Researcher: The target is RelE, the mRNA-degrading toxin of the RelBE system, from Bacillota: MANIIISPATGKYIKKLKDKNLKELFKEAFDEIKADPTVGEEKHGDLEGILSYGFRYNRTEYRVAYTVEYVNDELVVVILAGTHENFYREVKKYWNK

The starting nanobody, numbered sequentially along its chain, is: QVQLQESGGGLVQPGGSLRLSCAASGFTSSDYSASWVRQAPGEGREWVSSINWSGTKTYYADSVKGRFTIARDNVKNTLYLLMDSLKSDDTAVYYCARAYKDFGYTRRSWGQGTQVTVSS

Computed backbone of the complex, before any changes:
Amino acid sequence: MANIIISPATGKYIKKLKDKNLKELFKEAFDEIKADPTVGEEKHGDLEGILSYGFRYNRTEYRVAYTVEYVNDELVVVILAGTHENFYREVKKYWNK
Amino acid sequence: QVQLQESGGGLVQPGGSLRLSCAASGFTSSDYSASWVRQAPGEGREWVSSINWSGTKTYYADSVKGRFTIARDNVKNTLYLLMDSLKSDDTAVYYCARAYKDFGYTRRSWGQGTQVTVSS
């Protein structure tokens, strides 16, 4: 079973959400990733090494981008969560700095 | 939706081998990851093995590393778990799962499970 670390940026984003159902959907997404990190779609190119998990809620698409470290215990790093719009541009800023 | 059906379980002696199969049908995507998860009596579910979306990397729990091999056949749309050097601790119901993309969702489908019993 993987260990999960939520990035400070993602933690701040989730904390500020007012919709309790949306918070629960993100928690469910994190639980799915923790149970099996291969659940996410592998990204390529500038996002190589990033996986992406998606869901929809109230007609809005949400994404969780993460990486996985495979040393003794799996470590899942949740980089950024948010809406699909401009999401991968923001992930690139984190990943490429 | 993807429907999954496991087969190949059974009773085997310690040190024995089994090959589990997981056939997929229904609405299928070419882009997916797949995994095996097991559940022993009175225990929670334990992740066993996964293969990534591209099919290029395989992953194993420490408890099965070196003994189990995951493989998939995209032509037959079938996932396999080759189990060697079986121990009594491997006794469980084995489930396959597939994760895939569905219109903005990451979805996971599960099979019904197949029983593996390792007993002398």

Modeller: All structures and effects on binding here are computed predictions, not measurements.

Researcher: Is the binder variant Gly104Glu + Thr106Ile better, worse or the same as the starting design?

Modeller: Far worse, by prediction. In the binder's CDR3, Gly104 and Thr106 form backbone hydrogen bonds with a target strand at Phe55 and Gly54, and the threonine side chain also bonds to that strand. Isoleucine lacks the hydroxyl and glutamate is less flexible than glycine, so either may disturb the pairing. No reliable pose emerges, and the start remains the baseline.

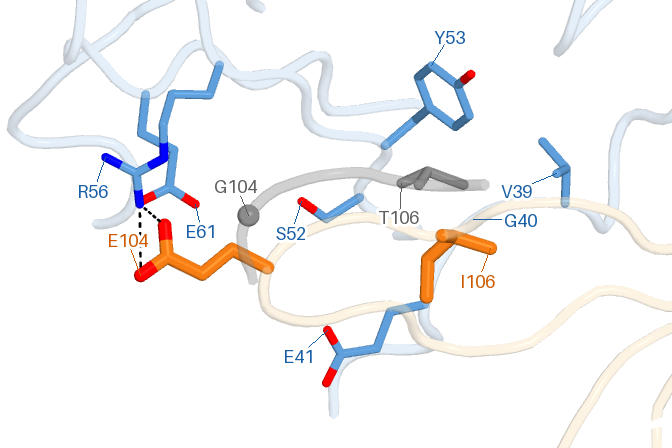
Gly104Glu + Thr106Ile near target Val39, Tyr53 and Arg56, with old side chains gray, new ones orange and target residues blue. These views use one predicted model apiece and draw its polar contacts as dashes; some don't hold up in repeat predictions, and the text doesn't count them.

Researcher: What does Asn52Arg + Arg108Thr do to target engagement?

Modeller: Much weaker engagement is expected. Binder Asn52 in CDR2 hydrogen-bonds to target Glu42, while Arg108 in CDR3 makes a salt bridge with target Glu32. Threonine cannot keep that bridge, and arginine may be too long at 52, but the variant's placement is too uncertain to tell.

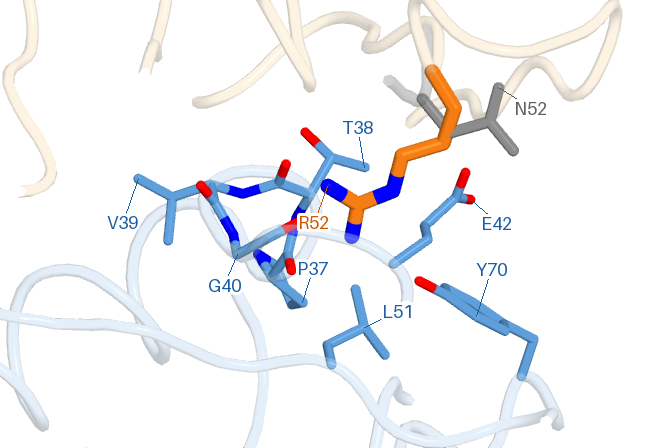
Asn52Arg overlaid on the baseline pose, near target Thr38 and Glu42.

Researcher: Does Lys101Ser + Thr106Pro give the target a stronger partner?

Modeller: No, a far weaker one in the predictions, with no dependable pose. Serine cannot reproduce the salt bridge from binder Lys101 to target Glu41. Proline has neither a hydroxyl nor a backbone NH, so it probably pairs poorly with target Gly54.

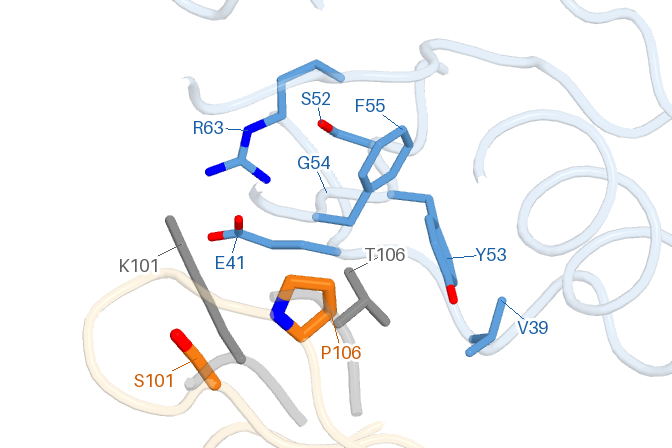
Lys101Ser + Thr106Pro overlaid on the baseline pose, near target Glu41, Gly54 and Arg63.

Researcher: Choose one label for Arg108Phe: beneficial, detrimental or neutral.

Modeller: Detrimental, as computed. Binder Arg108 rests against target Val39 as well as pairing with Glu32. Phenylalanine could offer packing but no charge, which suggests the charge matters, although where the ring would sit is unresolved.

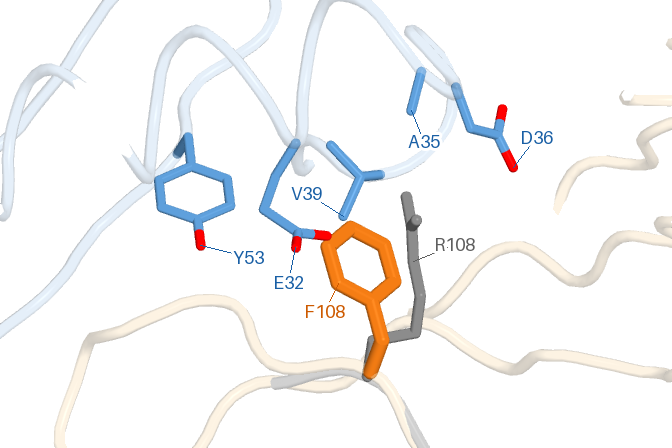
Arg108Phe overlaid on the baseline pose, near target Glu32, Asp36 and Val39.

Researcher: Tighter or looser binding after Trp53Arg + Gly104Arg?

Modeller: Much looser, as modelled. Binder Trp53 in CDR2 lies along the target loop from Thr38 to Glu42, hydrogen-bonding to its backbone. Arginine might seem suited to that acidic loop, but this step also puts a long side chain at strand-pairing position 104. No convincing complex forms, and the two effects cannot be separated.

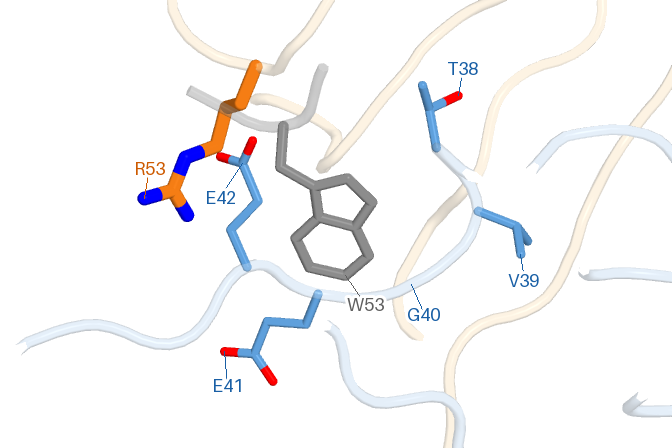
Trp53Arg overlaid on the baseline pose, near target Gly40, Glu41 and Glu42.

Researcher: Is Tyr59Gln + Thr106Trp better, worse or the same as the baseline?

Modeller: It is predicted to be far worse, with no settled pose. Binder Tyr59 in CDR2 leans on target Thr38 and Tyr70, and binder Thr106 fits against target Val39 and Tyr53. Glutamine gives up the ring at one site, while tryptophan probably crowds the other.

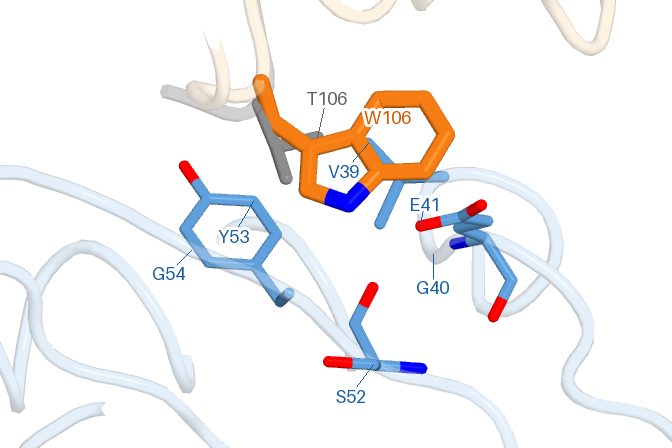
Thr106Trp overlaid on the baseline pose, near target Val39, Tyr53 and Gly54.

Researcher: Predict the consequence of Trp53Lys + Gly104Trp for engagement.

Modeller: Much weaker engagement is expected. Lysine removes the broad ring lying against target Gly40, Glu41 and Glu42, and tryptophan adds bulk where the binder's backbone meets target Phe55. Either could explain why the variant cannot be placed reliably.

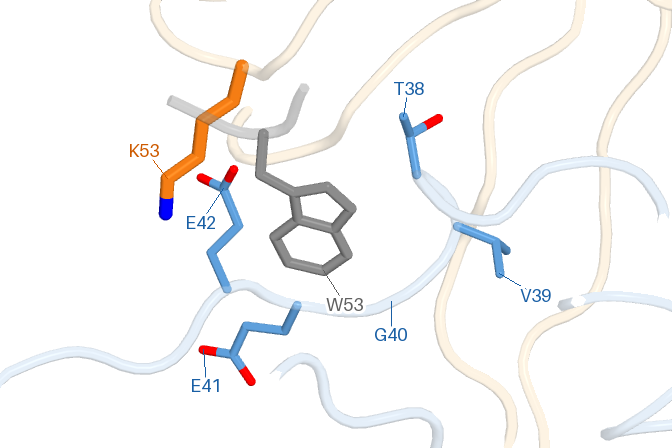
Trp53Lys overlaid on the baseline pose, near target Gly40, Glu41 and Glu42.

Researcher: Does Ser33Gly make a stronger partner than the baseline?

Modeller: Yes, a stronger one by prediction, and it becomes the baseline. Binder Ser33 in CDR1 hydrogen-bonds to the backbone of target Thr38, a residue that glycine only grazes. Binder Asn52 also lets go of target Glu42, and binder Trp53 stops resting on target Gly40. In exchange, binder Asp31 gains hydrogen bonds to target His44 and the Glu42 backbone, despite approaching the like-charged Glu41. Glycine may let CDR1 settle differently against this loop.

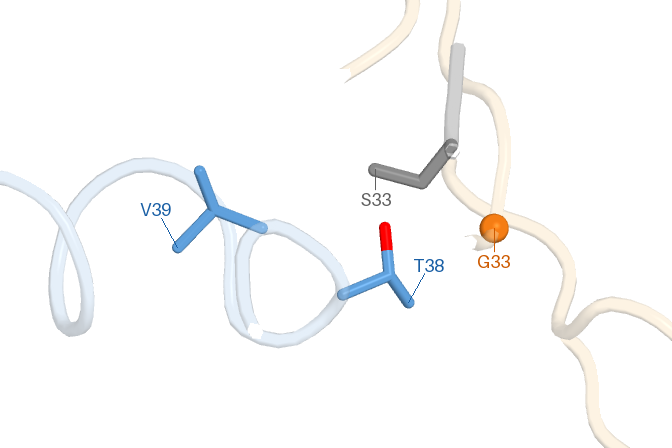
Ser33Gly beside target Thr38 and Val39.

Researcher: Is Gly104Tyr + Tyr105Leu beneficial, detrimental or neutral?

Modeller: Strongly detrimental, as computed. Binder Tyr105 lies against target Phe55 and Arg56, beside the backbone bond made by binder Gly104. Shifting the ring one position earlier may spoil both the packing and the pairing, though there is no trustworthy pose to confirm it.

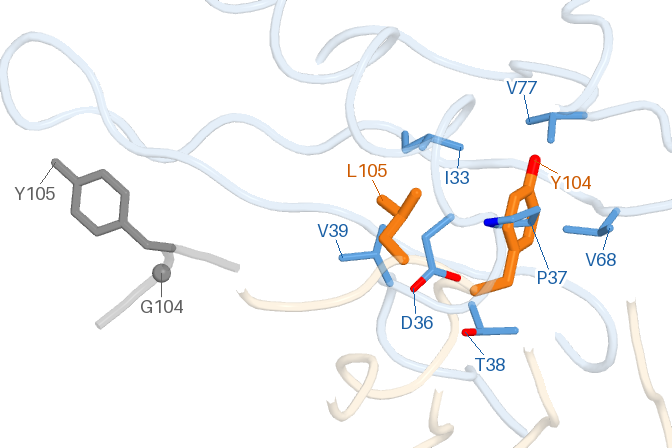
Gly104Tyr + Tyr105Leu overlaid on the baseline pose, with target Asp36, Thr38 and Val39 drawn.

Researcher: Tighter or looser after Gly33Asn + Gly104Gln?

Modeller: Far looser in the predictions. Binder Gly33 skims target Thr38 and Glu42, and binder Gly104 pairs with target Phe55. Both may need to be small or flexible, but with the new arrangement unresolved, neither swap can be singled out.

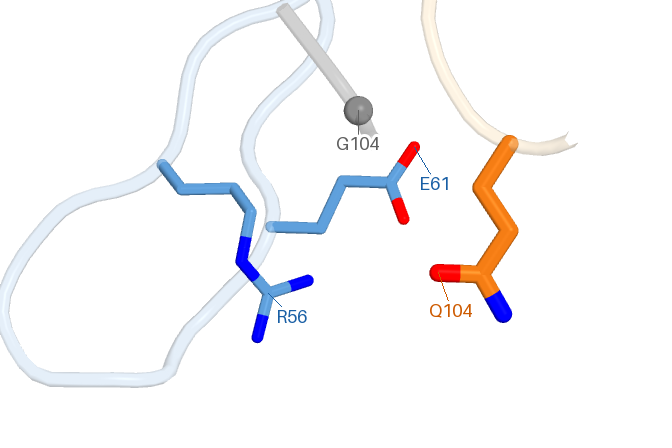
Gly104Gln overlaid on the baseline pose, near target Arg56 and Glu61.

Researcher: How does Trp53Tyr + Phe103Asp compare with the baseline: better, worse or the same?

Modeller: Better, as modelled, and both swaps carry forward. The binder's new Tyr53 keeps the hydrogen bond from its backbone to target Glu42 but loses the tryptophan's packing there. Binder residue 103 only brushes target Arg56, before and after. Aspartate could complement that arginine's charge, but no salt bridge appears, and the contacts do not explain the gain.

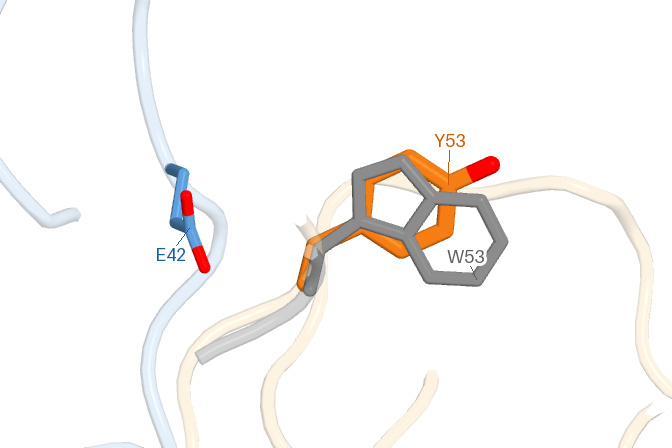
Trp53Tyr beside target Glu42.

Researcher: What happens to engagement with Tyr59Trp + Arg108Glu?

Modeller: It is expected to weaken greatly, and no clear pose remains. In this baseline, binder Tyr59 nestles among target Thr38, Val68, Tyr70 and Leu75, while binder Arg108 forms a salt bridge with target Asp36. Glutamate would probably be repelled there, and tryptophan may fit the tyrosine's site poorly.

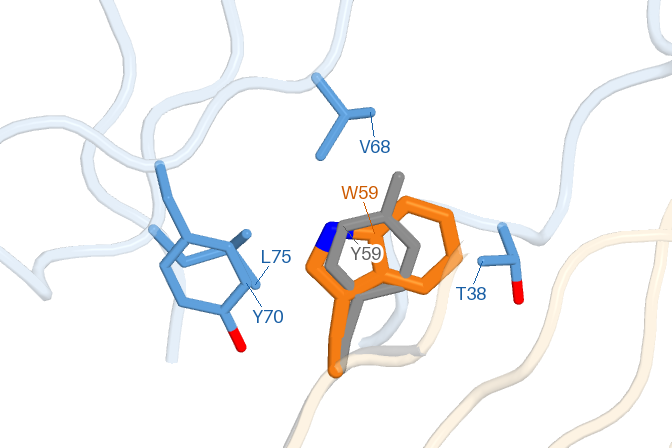
Tyr59Trp overlaid on the baseline pose, near target Thr38, Val68, Tyr70 and Leu75.

Researcher: Does Gly33Ser + Tyr59Trp give the target a stronger partner?

Modeller: No, a far weaker one by prediction. Serine touches the target only lightly. Tryptophan keeps the packing on target Thr38, Val68 and Leu75 and bonds to the Val68 backbone, but loses Tyr70, which binder Lys65 now meets. Binder Ser35 also gains a bond to target Thr38. These contacts hardly account for so large a drop, though the step does undo the favorable Ser33Gly swap.

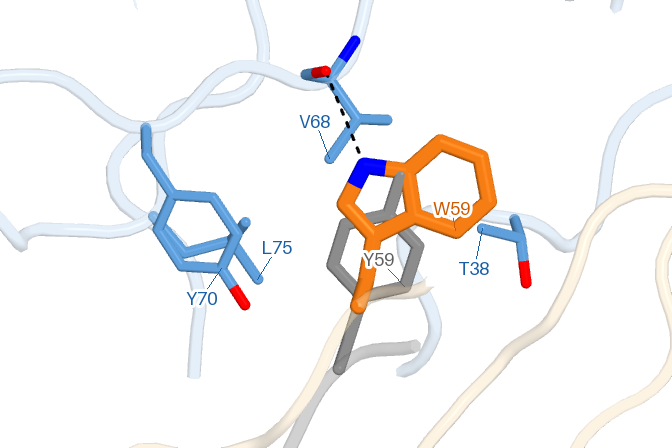
Tyr59Trp among target Thr38, Val68, Tyr70 and Leu75.

Researcher: Choose a label for Ile51Lys + Tyr53Ser: beneficial, detrimental or neutral.

Modeller: Beneficial, as computed, so this is the new baseline. Binder Ser53 keeps the backbone bond to target Glu42 and adds one from its hydroxyl, a good partner for a carboxylate. Binder Ser35 gains a hydrogen bond to target Thr38. Binder Ile51 had only marginal contact with that threonine, and lysine makes no lasting contact. Serine offers the more visible explanation, but neither swap is tried alone.

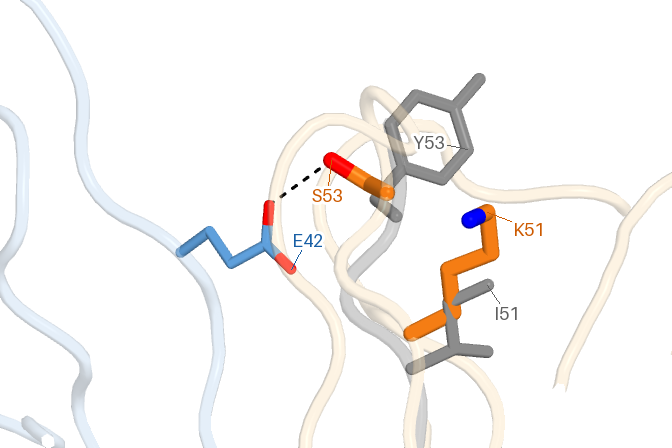
Ile51Lys + Tyr53Ser, with target Glu42 drawn.

Researcher: Tighter or looser binding after Asp103Asn?

Modeller: Neither, really: predicted binding is about the same, and the baseline keeps Asp103. Both side chains only skim target Arg56, so the negative charge seems to matter little here.

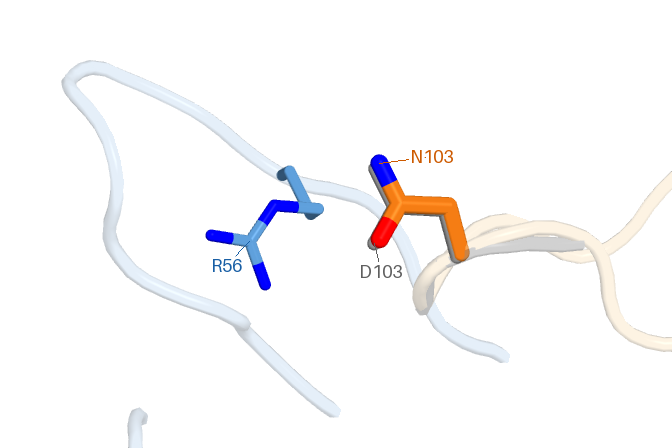
Asp103Asn near target Arg56.

Researcher: Is Ser53Arg + Tyr59Met better, worse or the same as the baseline?

Modeller: Far worse, as modelled. Arginine loses both of serine's bonds to target Glu42, although binder Asn52 picks up that residue. Methionine touches target Pro37, Thr38, Tyr70 and Glu74 but leaves Val68 and Leu75. The binder's framework Trp47 also loses target Pro37 and Leu75, and a bond to target Thr38 comes from binder Gly33 instead of Ser35. Both the polar and the hydrophobic losses may contribute.

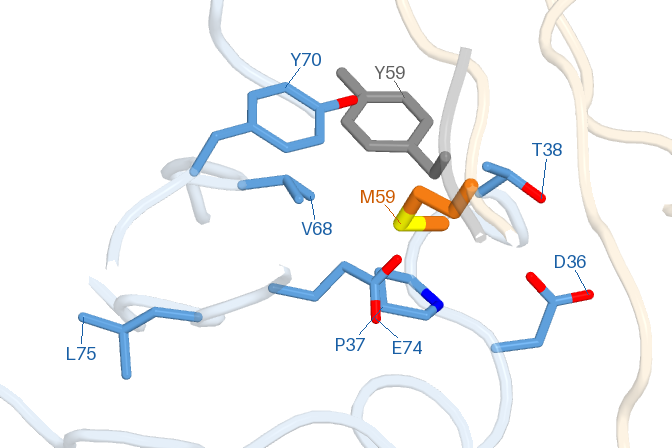
Tyr59Met near target Pro37, Thr38, Val68, Tyr70 and Leu75.

Researcher: Predict the consequence of Tyr59Gly for engagement.

Modeller: Much weaker engagement is expected. Glycine loses the ring's packing against target Thr38, Val68 and Leu75. Binder Trp47 again parts from target Pro37 and Leu75, binder Tyr60 loses its backbone bond to target Tyr70, and binder Asp62 approaches the like-charged target Asp73. This single swap suggests that Tyr59 also holds the neighboring framework against the target.

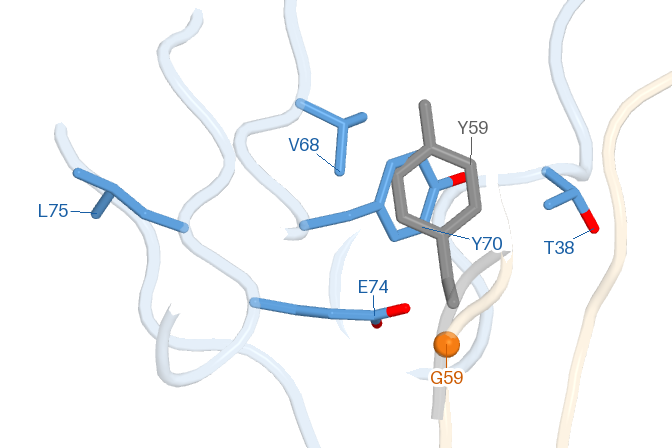
Tyr59Gly near target Thr38, Val68, Tyr70, Glu74 and Leu75.

Researcher: Which design ranks highest overall?

Modeller: The one carrying Ser33Gly + Ile51Lys + Trp53Ser + Phe103Asp relative to the start. It is predicted to bind far better than the start, with a confidently modelled interface. Its sequence is: QVQLQESGGGLVQPGGSLRLSCAASGFTSSDYGASWVRQAPGEGREWVSSKNSSGTKTYYADSVKGRFTIARDNVKNTLYLLMDSLKSDDTAVYYCARAYKDDGYTRRSWGQGTQVTVSS

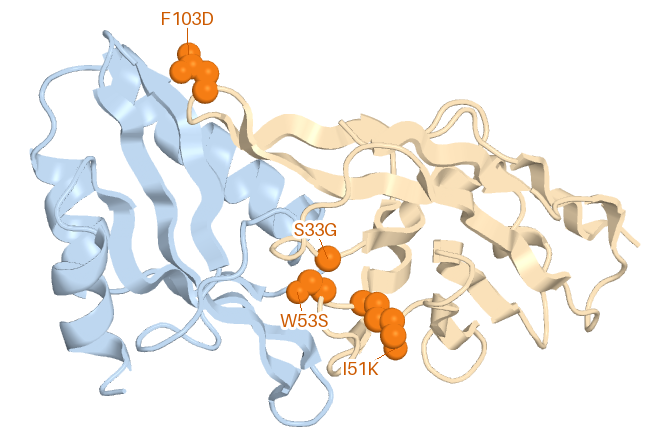
The whole final complex, with the target pale blue, the binder pale orange and side chains that differ from the start as orange spheres.

Researcher: What does this target want from a binder?

Modeller: The predictions favor a CDR3 that pairs with the target strand at Gly54 and Phe55, using glycine at binder position 104, an aromatic ring at 105 and threonine at 106. Every step altering these fares far worse, though always with two swaps together. On either side, positive binder residues meet target acids: Lys101 reaches Glu41, and Arg108 reaches Glu32 and Asp36.

Along the target loop from Thr38 to Glu42, they favor small binder residues: glycine at 33 and, less certainly, a hydrogen-bonding serine at 53. Against the hydrophobic patch at target Val68 and Leu75, they favor binder Tyr59, with Trp47 packing alongside. Binder position 103 accepts aspartate or asparagine equally.

The predictions argue most directly against stripping the side chain from binder position 59 or the positive charge from 108. Paired swaps also caution against any side chain at 104, bulk or proline at 106, and long positive residues at 53.